# Minibinder design against a DUF2147 domain-containing protein

Target, a DUF2147 domain-containing protein: MKAVSILVLLLATFTLQAQDIFGKWKTIDDNTGKPRSVVEIYEKDGKAYGKILKLFREPGEDPDPICDECTDYRKNQRVIGMTIITDMVRDGDEWEDGEILDPENGKVYDCKLWVEDGKLKVRGYVAFFFRTQTWLPYTGE

Starting binder: MKKKNKKLTKEDIELLRKAYKIYEKYKKIPNFKKSPGLLYKAAEEIAELLLEEGYFYATIKEIIIEELNKGFLEAFEYIEKVLKELQ

Co-folded model of the target and the binder:
Amino acid sequence: MKAVSILVLLLATFTLQAQDIFGKWKTIDDNTGKPRSVVEIYEKDGKAYGKILKLFREPGEDPDPICDECTDYRKNQRVIGMTIITDMVRDGDEWEDGEILDPENGKVYDCKLWVEDGKLKVRGYVAFFFRTQTWLPYTGE
Amino acid sequence: MKKKNKKLTKEDIELLRKAYKIYEKYKKIPNFKKSPGLLYKAAEEIAELLLEEGYFYATIKEIIIEELNKGFLEAFEYIEKVLKELQ
Repeated sequence: MKAVSILVLLLATFTLQAQDIFGKWKTIDDNTGKPRSVVEIYEKDGKAYGKILKLFREPGEDPDPICDECTDYRKNQRVIGMTIITDMVRDGDEWEDGEILDPENGKVYDCKLWVEDGKLKVRGYVAFFFRTQTWLPYTGE
Repeated sequence: MKKKNKKLTKEDIELLRKAYKIYEKYKKIPNFKKSPGLLYKAAEEIAELLLEEGYFYATIKEIIIEELNKGFLEAFEYIEKVLKELQ
């Protein structure tokens, strides 16, 4: 004897979701493994940009620093709120041809971005030399 | 190391020439290309150049050395070609 009652409610949701670079990311200090900042990556006019929302300061650090080492329009501007990733162009699963500023040293690097296993890979270049950082999803405010 | 197709600036070329001079010094040592220790030392000296030029923080020096050590010879063969074409 069997009694099987299956009530299936199919919620039809259209999600056009690619794992992509947009959203809020914690930047990580490679030496300490601690978060350094929160960067929001967003799209504007078909290109991607990144803005610093928040800094994680260590004791004794300036809680609201400026980019005094910058050499462009960002010189002496507040780091919190600064657009540091600019003009990224999509190329398949990656974004490239844009730049990233490091506001602590004022250097601008050519940049490539992609998502791997839910983590943002950020590669900065100087000439042919590069370093890749991994930024983690940020779910706070 | 990944190559970028963007046009090199004057500052980029000057950096590459400095890095290449370091490579040249090591290249003259017998068996350099087959010596992991000498390759690592060359990568370390180039990482120090990049730090001195302000491109990276001293706190990540070991990470930069590790990245440079990966594919070191292939990268500098390409750099040599690029610099030769600019003469």

All structures and binding outcomes here are computed predictions, not measurements.

## Step 1: D12E

With D12E, in its first helix, the binder ranks better and becomes the parent, the design on which further changes are made. The starting design has no reliably modelled pose, whereas Glu12 rests against target Ala127 and hydrogen-bonds to its backbone. The extra methylene probably supplies the reach, although the carboxylate also lies near the like charge of target Asp110.

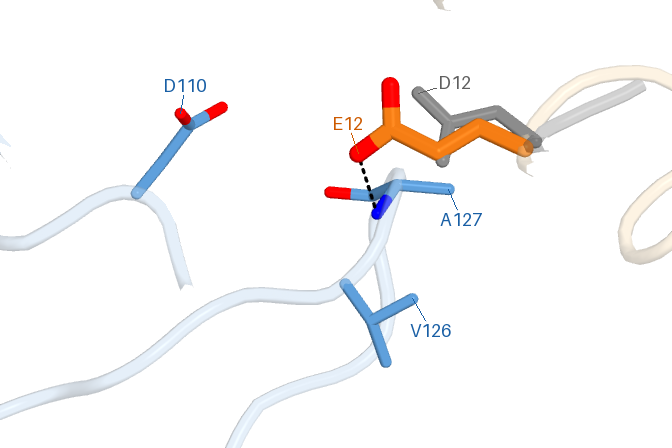
D12E, with the old side chain in gray, the new one in orange and target Asp110, Val126 and Ala127 in blue. Dashes in these pictures mark polar contacts in a single prediction; the text counts only contacts that most of the models share.

## Step 2: L15R+Y57L

L15R+Y57L is predicted to bind far more weakly and is dropped. In the parent, Leu15 lies against target Val126 and Phe129, and loop residue Tyr57 hydrogen-bonds to target Asp102. The variant cannot be placed with confidence. Arginine brings charge to a nonpolar patch and leucine lacks the bonding hydroxyl, so either could be responsible.

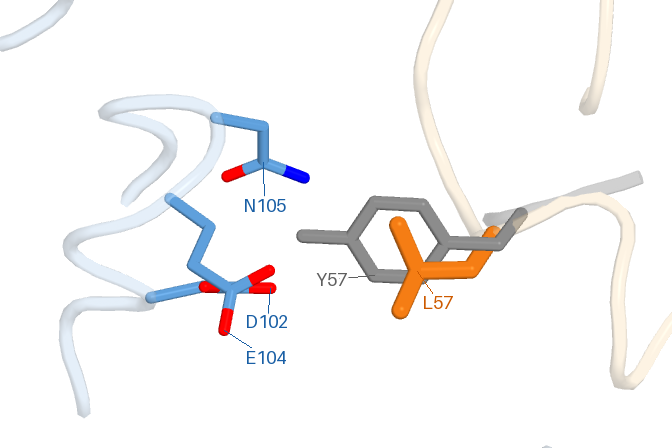
Y57L laid onto the parent's pose, with target Asp102, Glu104 and Asn105.

## Step 3: I60T

Predicted affinity is higher with I60T, which is kept. In the binder's loop, Ile60 touches target Asp30 and Arg131, while Thr60 touches Asp30 and Asn31. A smaller, polar side chain plausibly suits these polar neighbors. The surroundings also adjust: the backbones of binder Glu53 and Phe56 gain hydrogen bonds to target Lys107 and Tyr109, respectively, while binder Tyr55 and Tyr57 lose theirs to target Tyr109 and Asp102.

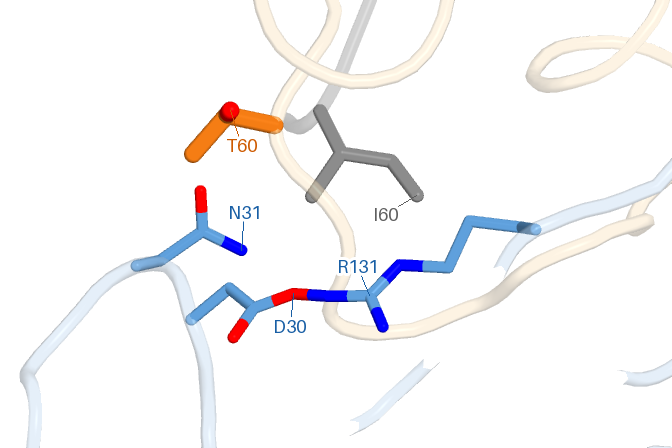
I60T beside target Asp30, Asn31 and Arg131.

## Step 4: M1F+K6N+E12L

M1F+K6N+E12L ranks worse, so the parent stays. Phe1 contacts target Phe128 and Phe130, as Met1 does. Asn6, however, gives up the lysine's salt bridge to target Asp110, and the Leu12 side chain cannot hydrogen-bond to target Ala127. Binder Leu15 also leaves target Val126 and Phe129. These losses may explain the result, but no single change is isolated.

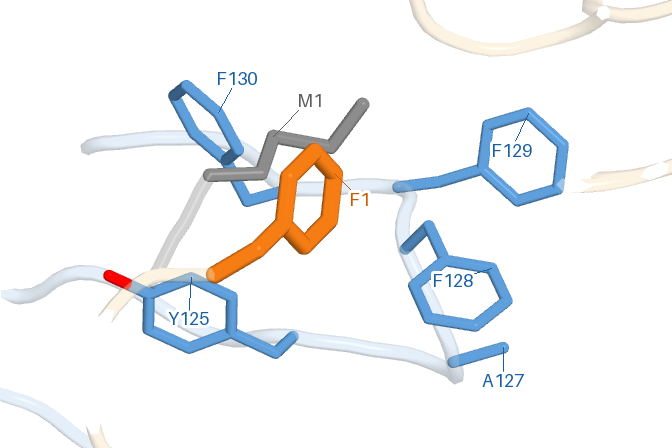
M1F near target Tyr125, Phe128 and Phe130.

## Step 5: T59S+I63E

T59S+I63E is expected to be a stronger binder, and both changes carry forward. Ser59 retains the threonine's hydrogen bond to target Arg131 and adds one from its backbone to target Asn31. In the binder's third helix, Glu63 replaces the isoleucine's packing against Arg131 with a salt bridge. Together these gains seem to outweigh placing a negative charge beside target Asp30.

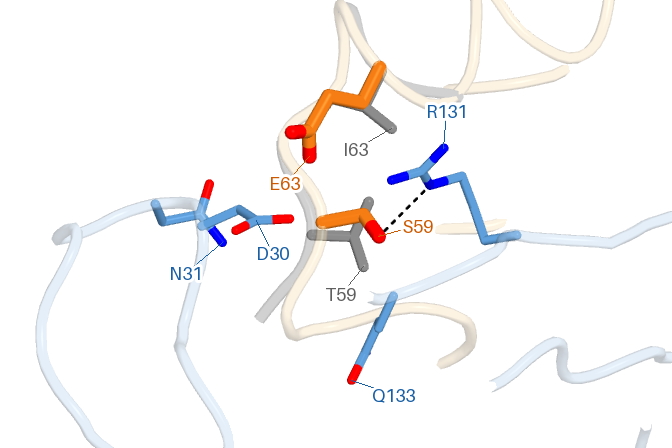
T59S+I63E with target Asp30, Asn31, Arg131 and Gln133.

## Step 6: A58F+I79V

Predicted affinity is about the same with A58F+I79V, which is not adopted. Binder residue 58 keeps its backbone hydrogen bond with target Asp30, while its packing moves from target Arg36 to Gln133. Ile79 lies against target Phe128 and Phe129, but the shorter Val79 only grazes Phe128. New hydrogen bonds from binder Tyr57 to target Asp102 and Glu104 may offset that loss.

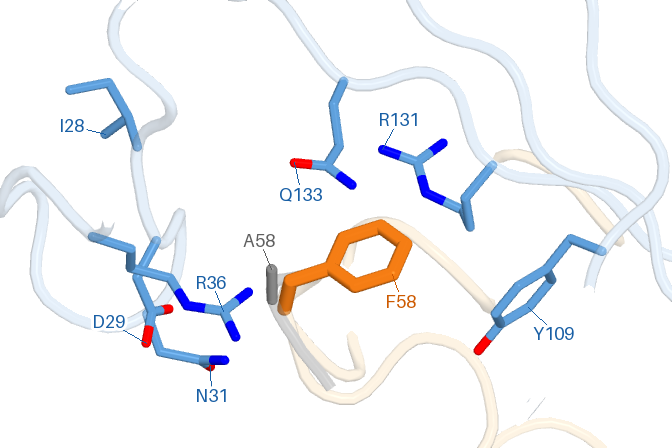
A58F among target Asp29, Asn31, Arg36 and Gln133.

## Step 7: L50I+F56V

L50I+F56V ranks far worse and is discarded. The parent's Leu50, in the second helix, meets target Phe129, and its Phe56 nestles among target Tyr109, Val126, Phe129, Phe130 and Arg131. No dependable pose emerges for the variant. Valine probably cannot fill the ring's space, though the altered branching at position 50 may also contribute.

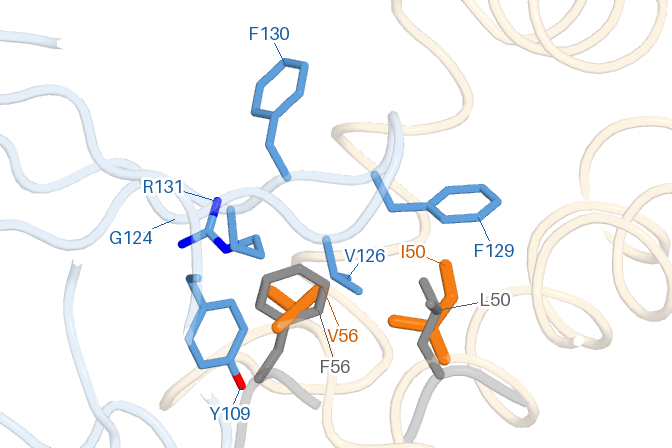
L50I+F56V laid onto the parent's pose, with target Tyr109, Val126, Phe129, Phe130 and Arg131.

## Step 8: L39I+I46V

L39I+I46V is predicted to bind more tightly and becomes the parent. Both positions are in the binder's second helix. Residue 39 has no persistent target contact before or after, and residue 46 touches target Phe129 either way, so their contacts do not explain the gain. The effect may be indirect, since binder Tyr57 now hydrogen-bonds to target Arg36 and Asp102.

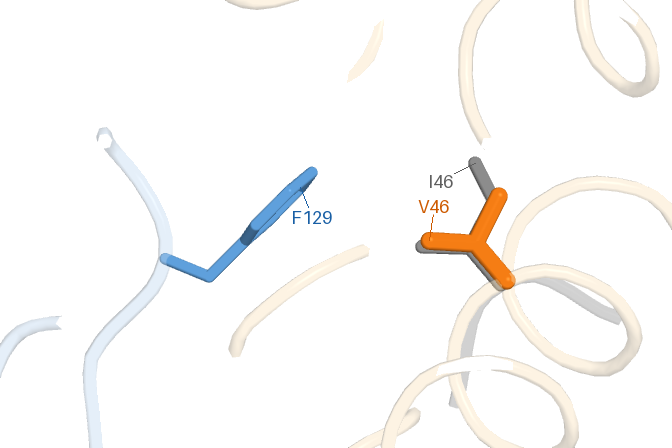
I46V next to target Phe129.

## Step 9: E11P+F56Y

Predicted affinity is much lower with E11P+F56Y, and neither change is kept. Pro11 removes the glutamate's salt bridge to target Lys107 and may disturb the first helix. Tyr56 hydrogen-bonds to the backbone of target Phe129 but lacks the phenylalanine's contacts with target Tyr109 and Val126. This step cannot separate the two effects.

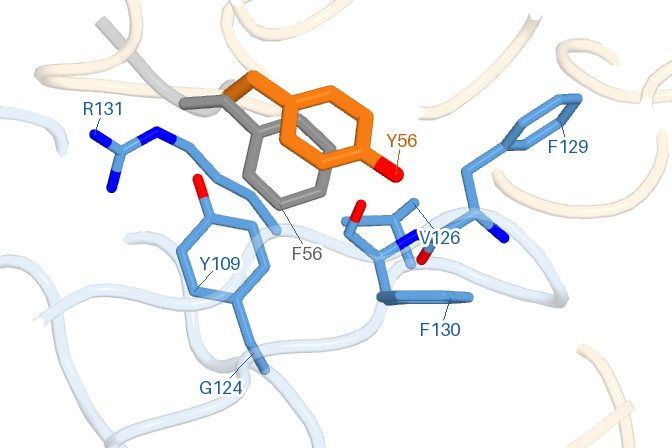
F56Y among target Tyr109, Val126, Phe129, Phe130 and Arg131.

## Step 10: V46A+E53Y+A58L

V46A+E53Y+A58L is expected to be a weaker binder, leaving the parent in place. Ala46 loses the valine's contact with target Phe129. Tyr53 and Leu58 preserve the backbone hydrogen bonds to target Lys107 and Asp30, and Leu58 adds contact with target Asp29. Thinner packing around Phe129 is one possible cause, as is the lost bond between binder Tyr57 and target Arg36.

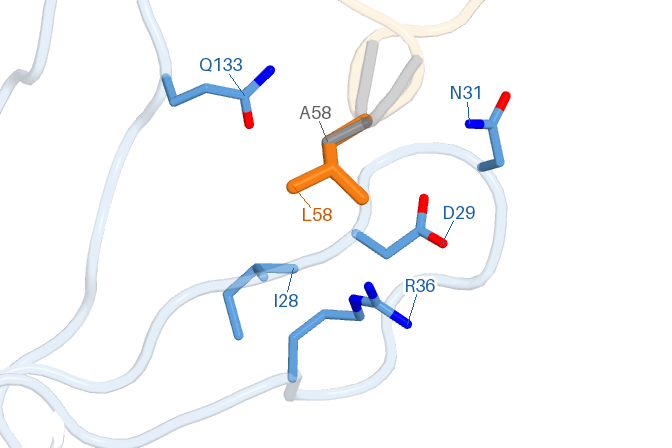
A58L near target Asp29, Asn31, Arg36 and Gln133.

## Step 11: L8V+F76I

With L8V+F76I the design ranks far worse and is set aside. Leu8, just before the first helix, covers target Ala127 and Phe128, and Phe76, in the third, meets target Phe129. Neither smaller replacement holds a steady contact. Being hydrophobic is apparently not enough here, as the side chains must also reach the target's loop.

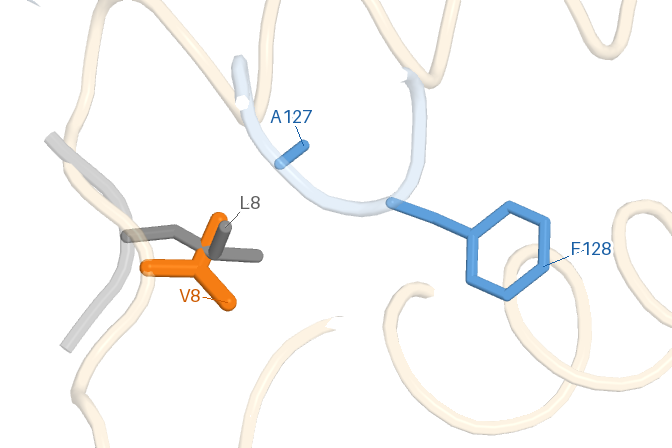
L8V beside target Ala127 and Phe128.

## Step 12: S59T

S59T, which restores the starting residue, is predicted to bind more weakly, so serine stays. Ser59 hydrogen-bonds to target Arg131 and Gln133 and, through its backbone, to Asn31. Thr59 merely rests against Arg131, and binder Tyr57 loses its bonds to target Arg36 and Asp102. The added methyl group may shift the loop away from its bonding geometry.

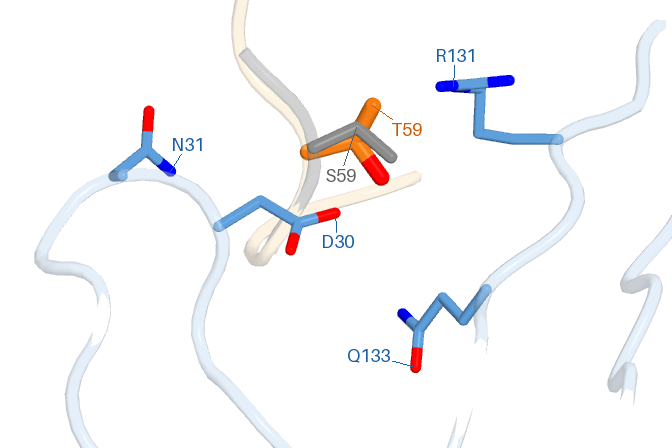
S59T with target Asp30, Asn31, Arg131 and Gln133.

## Step 13: M1V+K2F+A75M

M1V+K2F+A75M has higher predicted affinity and is the new parent. Neither Lys2 nor Ala75 engages the target steadily, but Phe2 lies against target Phe128 and Phe130, and Met75 reaches target Phe129 from the third helix. Binder residue 1 only brushes the target in either form. Fuller burial of the target's phenylalanines is a likely explanation, though the credit cannot be divided.

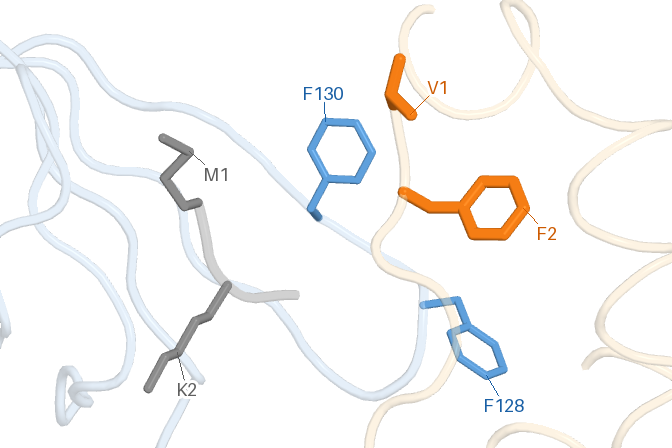
M1V+K2F, with the old binder laid onto the new pose, beside target Phe128 and Phe130.

## Step 14: V1M+Y55V

V1M+Y55V is expected to be a much weaker binder and is rejected. Binder residue 1 remains marginal. Loop residue Tyr55 spans target Lys107, Tyr109 and Val126, whereas Val55 packs against Val126 alone, despite gaining a backbone hydrogen bond to Tyr109. Binder Phe2 also loses target Phe130. Removing the broad tyrosine ring is the likelier cause, but it is not tested alone.

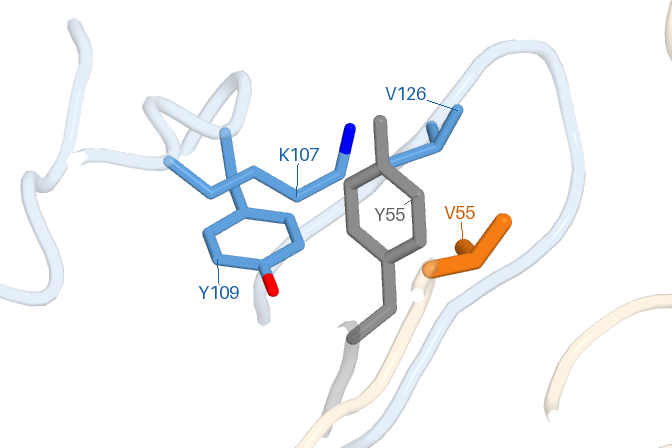
Y55V with target Lys107, Tyr109 and Val126.

## Step 15: L16K

L16K ranks far worse, and leucine is retained. From the first helix, Leu16 presses against target Ala127, Phe128 and Phe129. With lysine, the binder's placement becomes uncertain. This nonpolar surface offers no countercharge, so burying a charged amine there is probably costly.

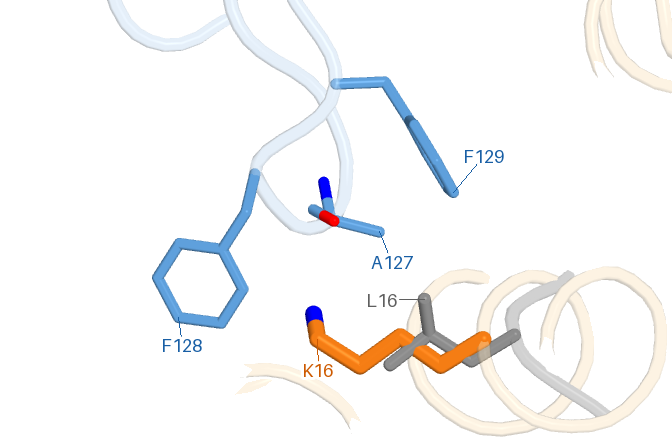
L16K facing target Ala127, Phe128 and Phe129.

## Step 16: S59T

Tried on the current parent, S59T again gives lower predicted affinity and is not kept. Thr59 still touches target Arg131 but lacks the serine's hydrogen bonds to it and to target Asn31. Binder Ile64 loses its packing on Arg131, and binder Glu67 its salt bridge. The same result in two backgrounds suggests that the smaller serine fits this site better.

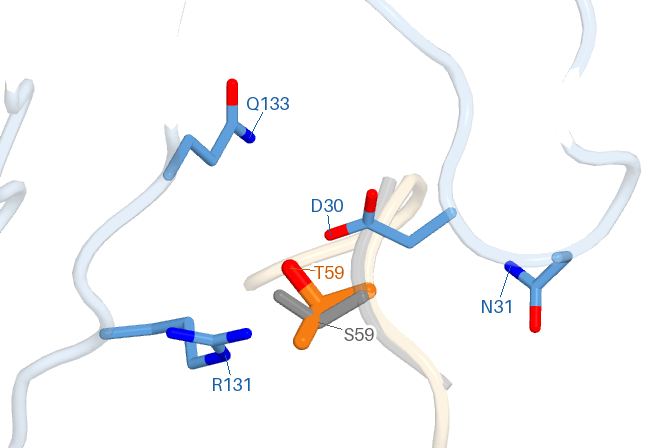
S59T near target Asp30, Asn31, Arg131 and Gln133.

## Step 17: F56Y

On its own, F56Y is predicted to bind far more weakly, so Phe56 stays. Tyr56 keeps most of the phenylalanine's packing, except on target Phe129, and adds hydrogen bonds to the backbones of target Gly124, Val126 and Phe129. These contacts do not explain so large a drop. The hydroxyl may crowd the pocket, or cost more to strip of water than its bonds repay.

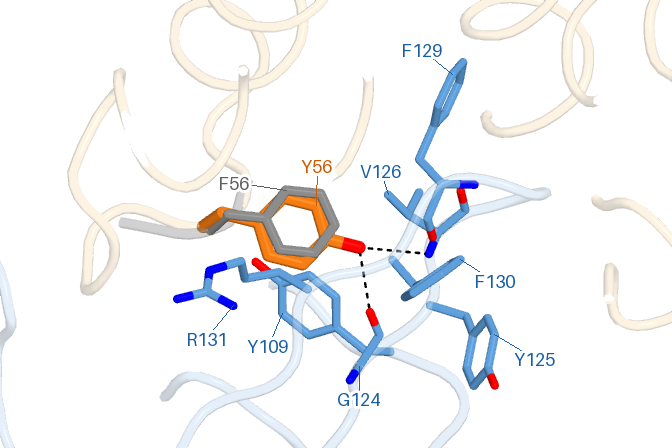
F56Y among target Tyr109, Gly124, Val126, Phe129 and Arg131.

## Step 18: E63A

E63A ranks worse, and glutamate remains. Ala63 touches target Arg131 but cannot form the salt bridge, and the backbone hydrogen bond to target Asn31 passes from binder Ser59 to Ala58. The pairing with Arg131 appears to be worth more than relief from the like charge of target Asp30.

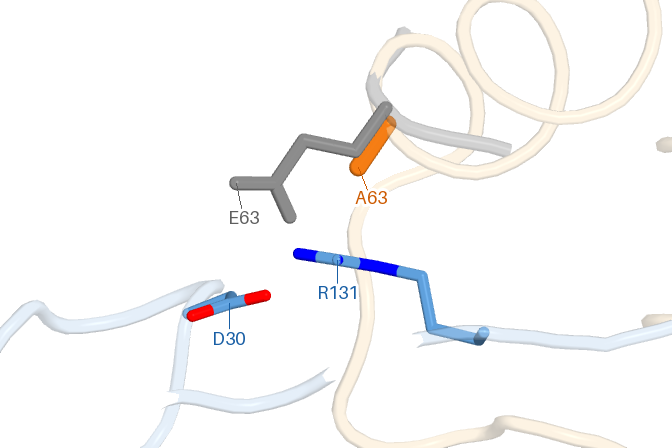
E63A beside target Asp30 and Arg131.

## Final design: M1V+K2F+D12E+L39I+I46V+T59S+I60T+I63E+A75M

The best design comes from step 13 and ranks far better than the start, with a confidently predicted interface.

Final binder: VFKKNKKLTKEEIELLRKAYKIYEKYKKIPNFKKSPGLIYKAAEEVAELLLEEGYFYASTKEEIIEELNKGFLEMFEYIEKVLKELQ

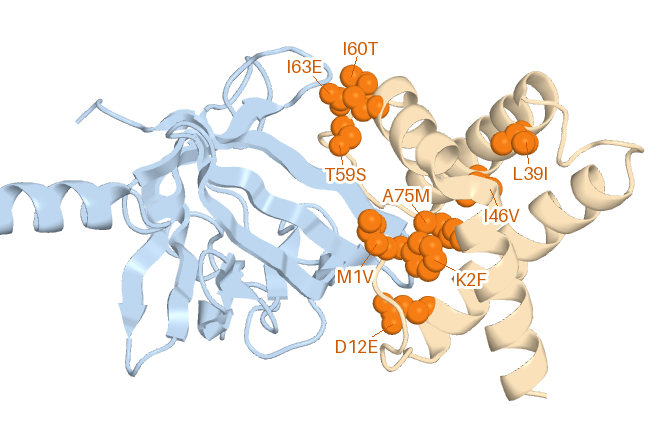
The final complex, with the target in pale blue, the binder in pale orange and side chains that differ from the start as orange spheres.

## What the target wants from a binder

The predictions favor generous hydrophobic cover for the target's stretch from Val126 to Phe130. Binder Leu15, Leu16, Val46, Leu50, Met75, Phe76 and Ile79 surround target Phe129, while binder Phe2 and Leu8 cover target Phe128. At the edge, glutamate is preferred to aspartate at binder position 12, where it reaches the backbone of target Ala127.

In the binder's central loop, the favored designs have tyrosine at 55, lying across target Lys107 and Tyr109, and phenylalanine at 56, between target Tyr109, Val126 and Arg131. The preference then turns polar. Binder Tyr57 bonds to target Arg36 and Asp102, the small Ser59 and Thr60 sit by target Asn31, and an acid at binder position 63 pairs with target Arg131.

The clearest things to avoid, each lowering predicted affinity on its own, are lysine at binder position 16 and tyrosine at 56, followed by threonine at 59 and alanine at 63. Smaller side chains at 8, 55, 56, 57 or 76, arginine at 15 and proline at 11 all appear in designs that rank far worse, but only alongside other changes, so their individual costs are uncertain.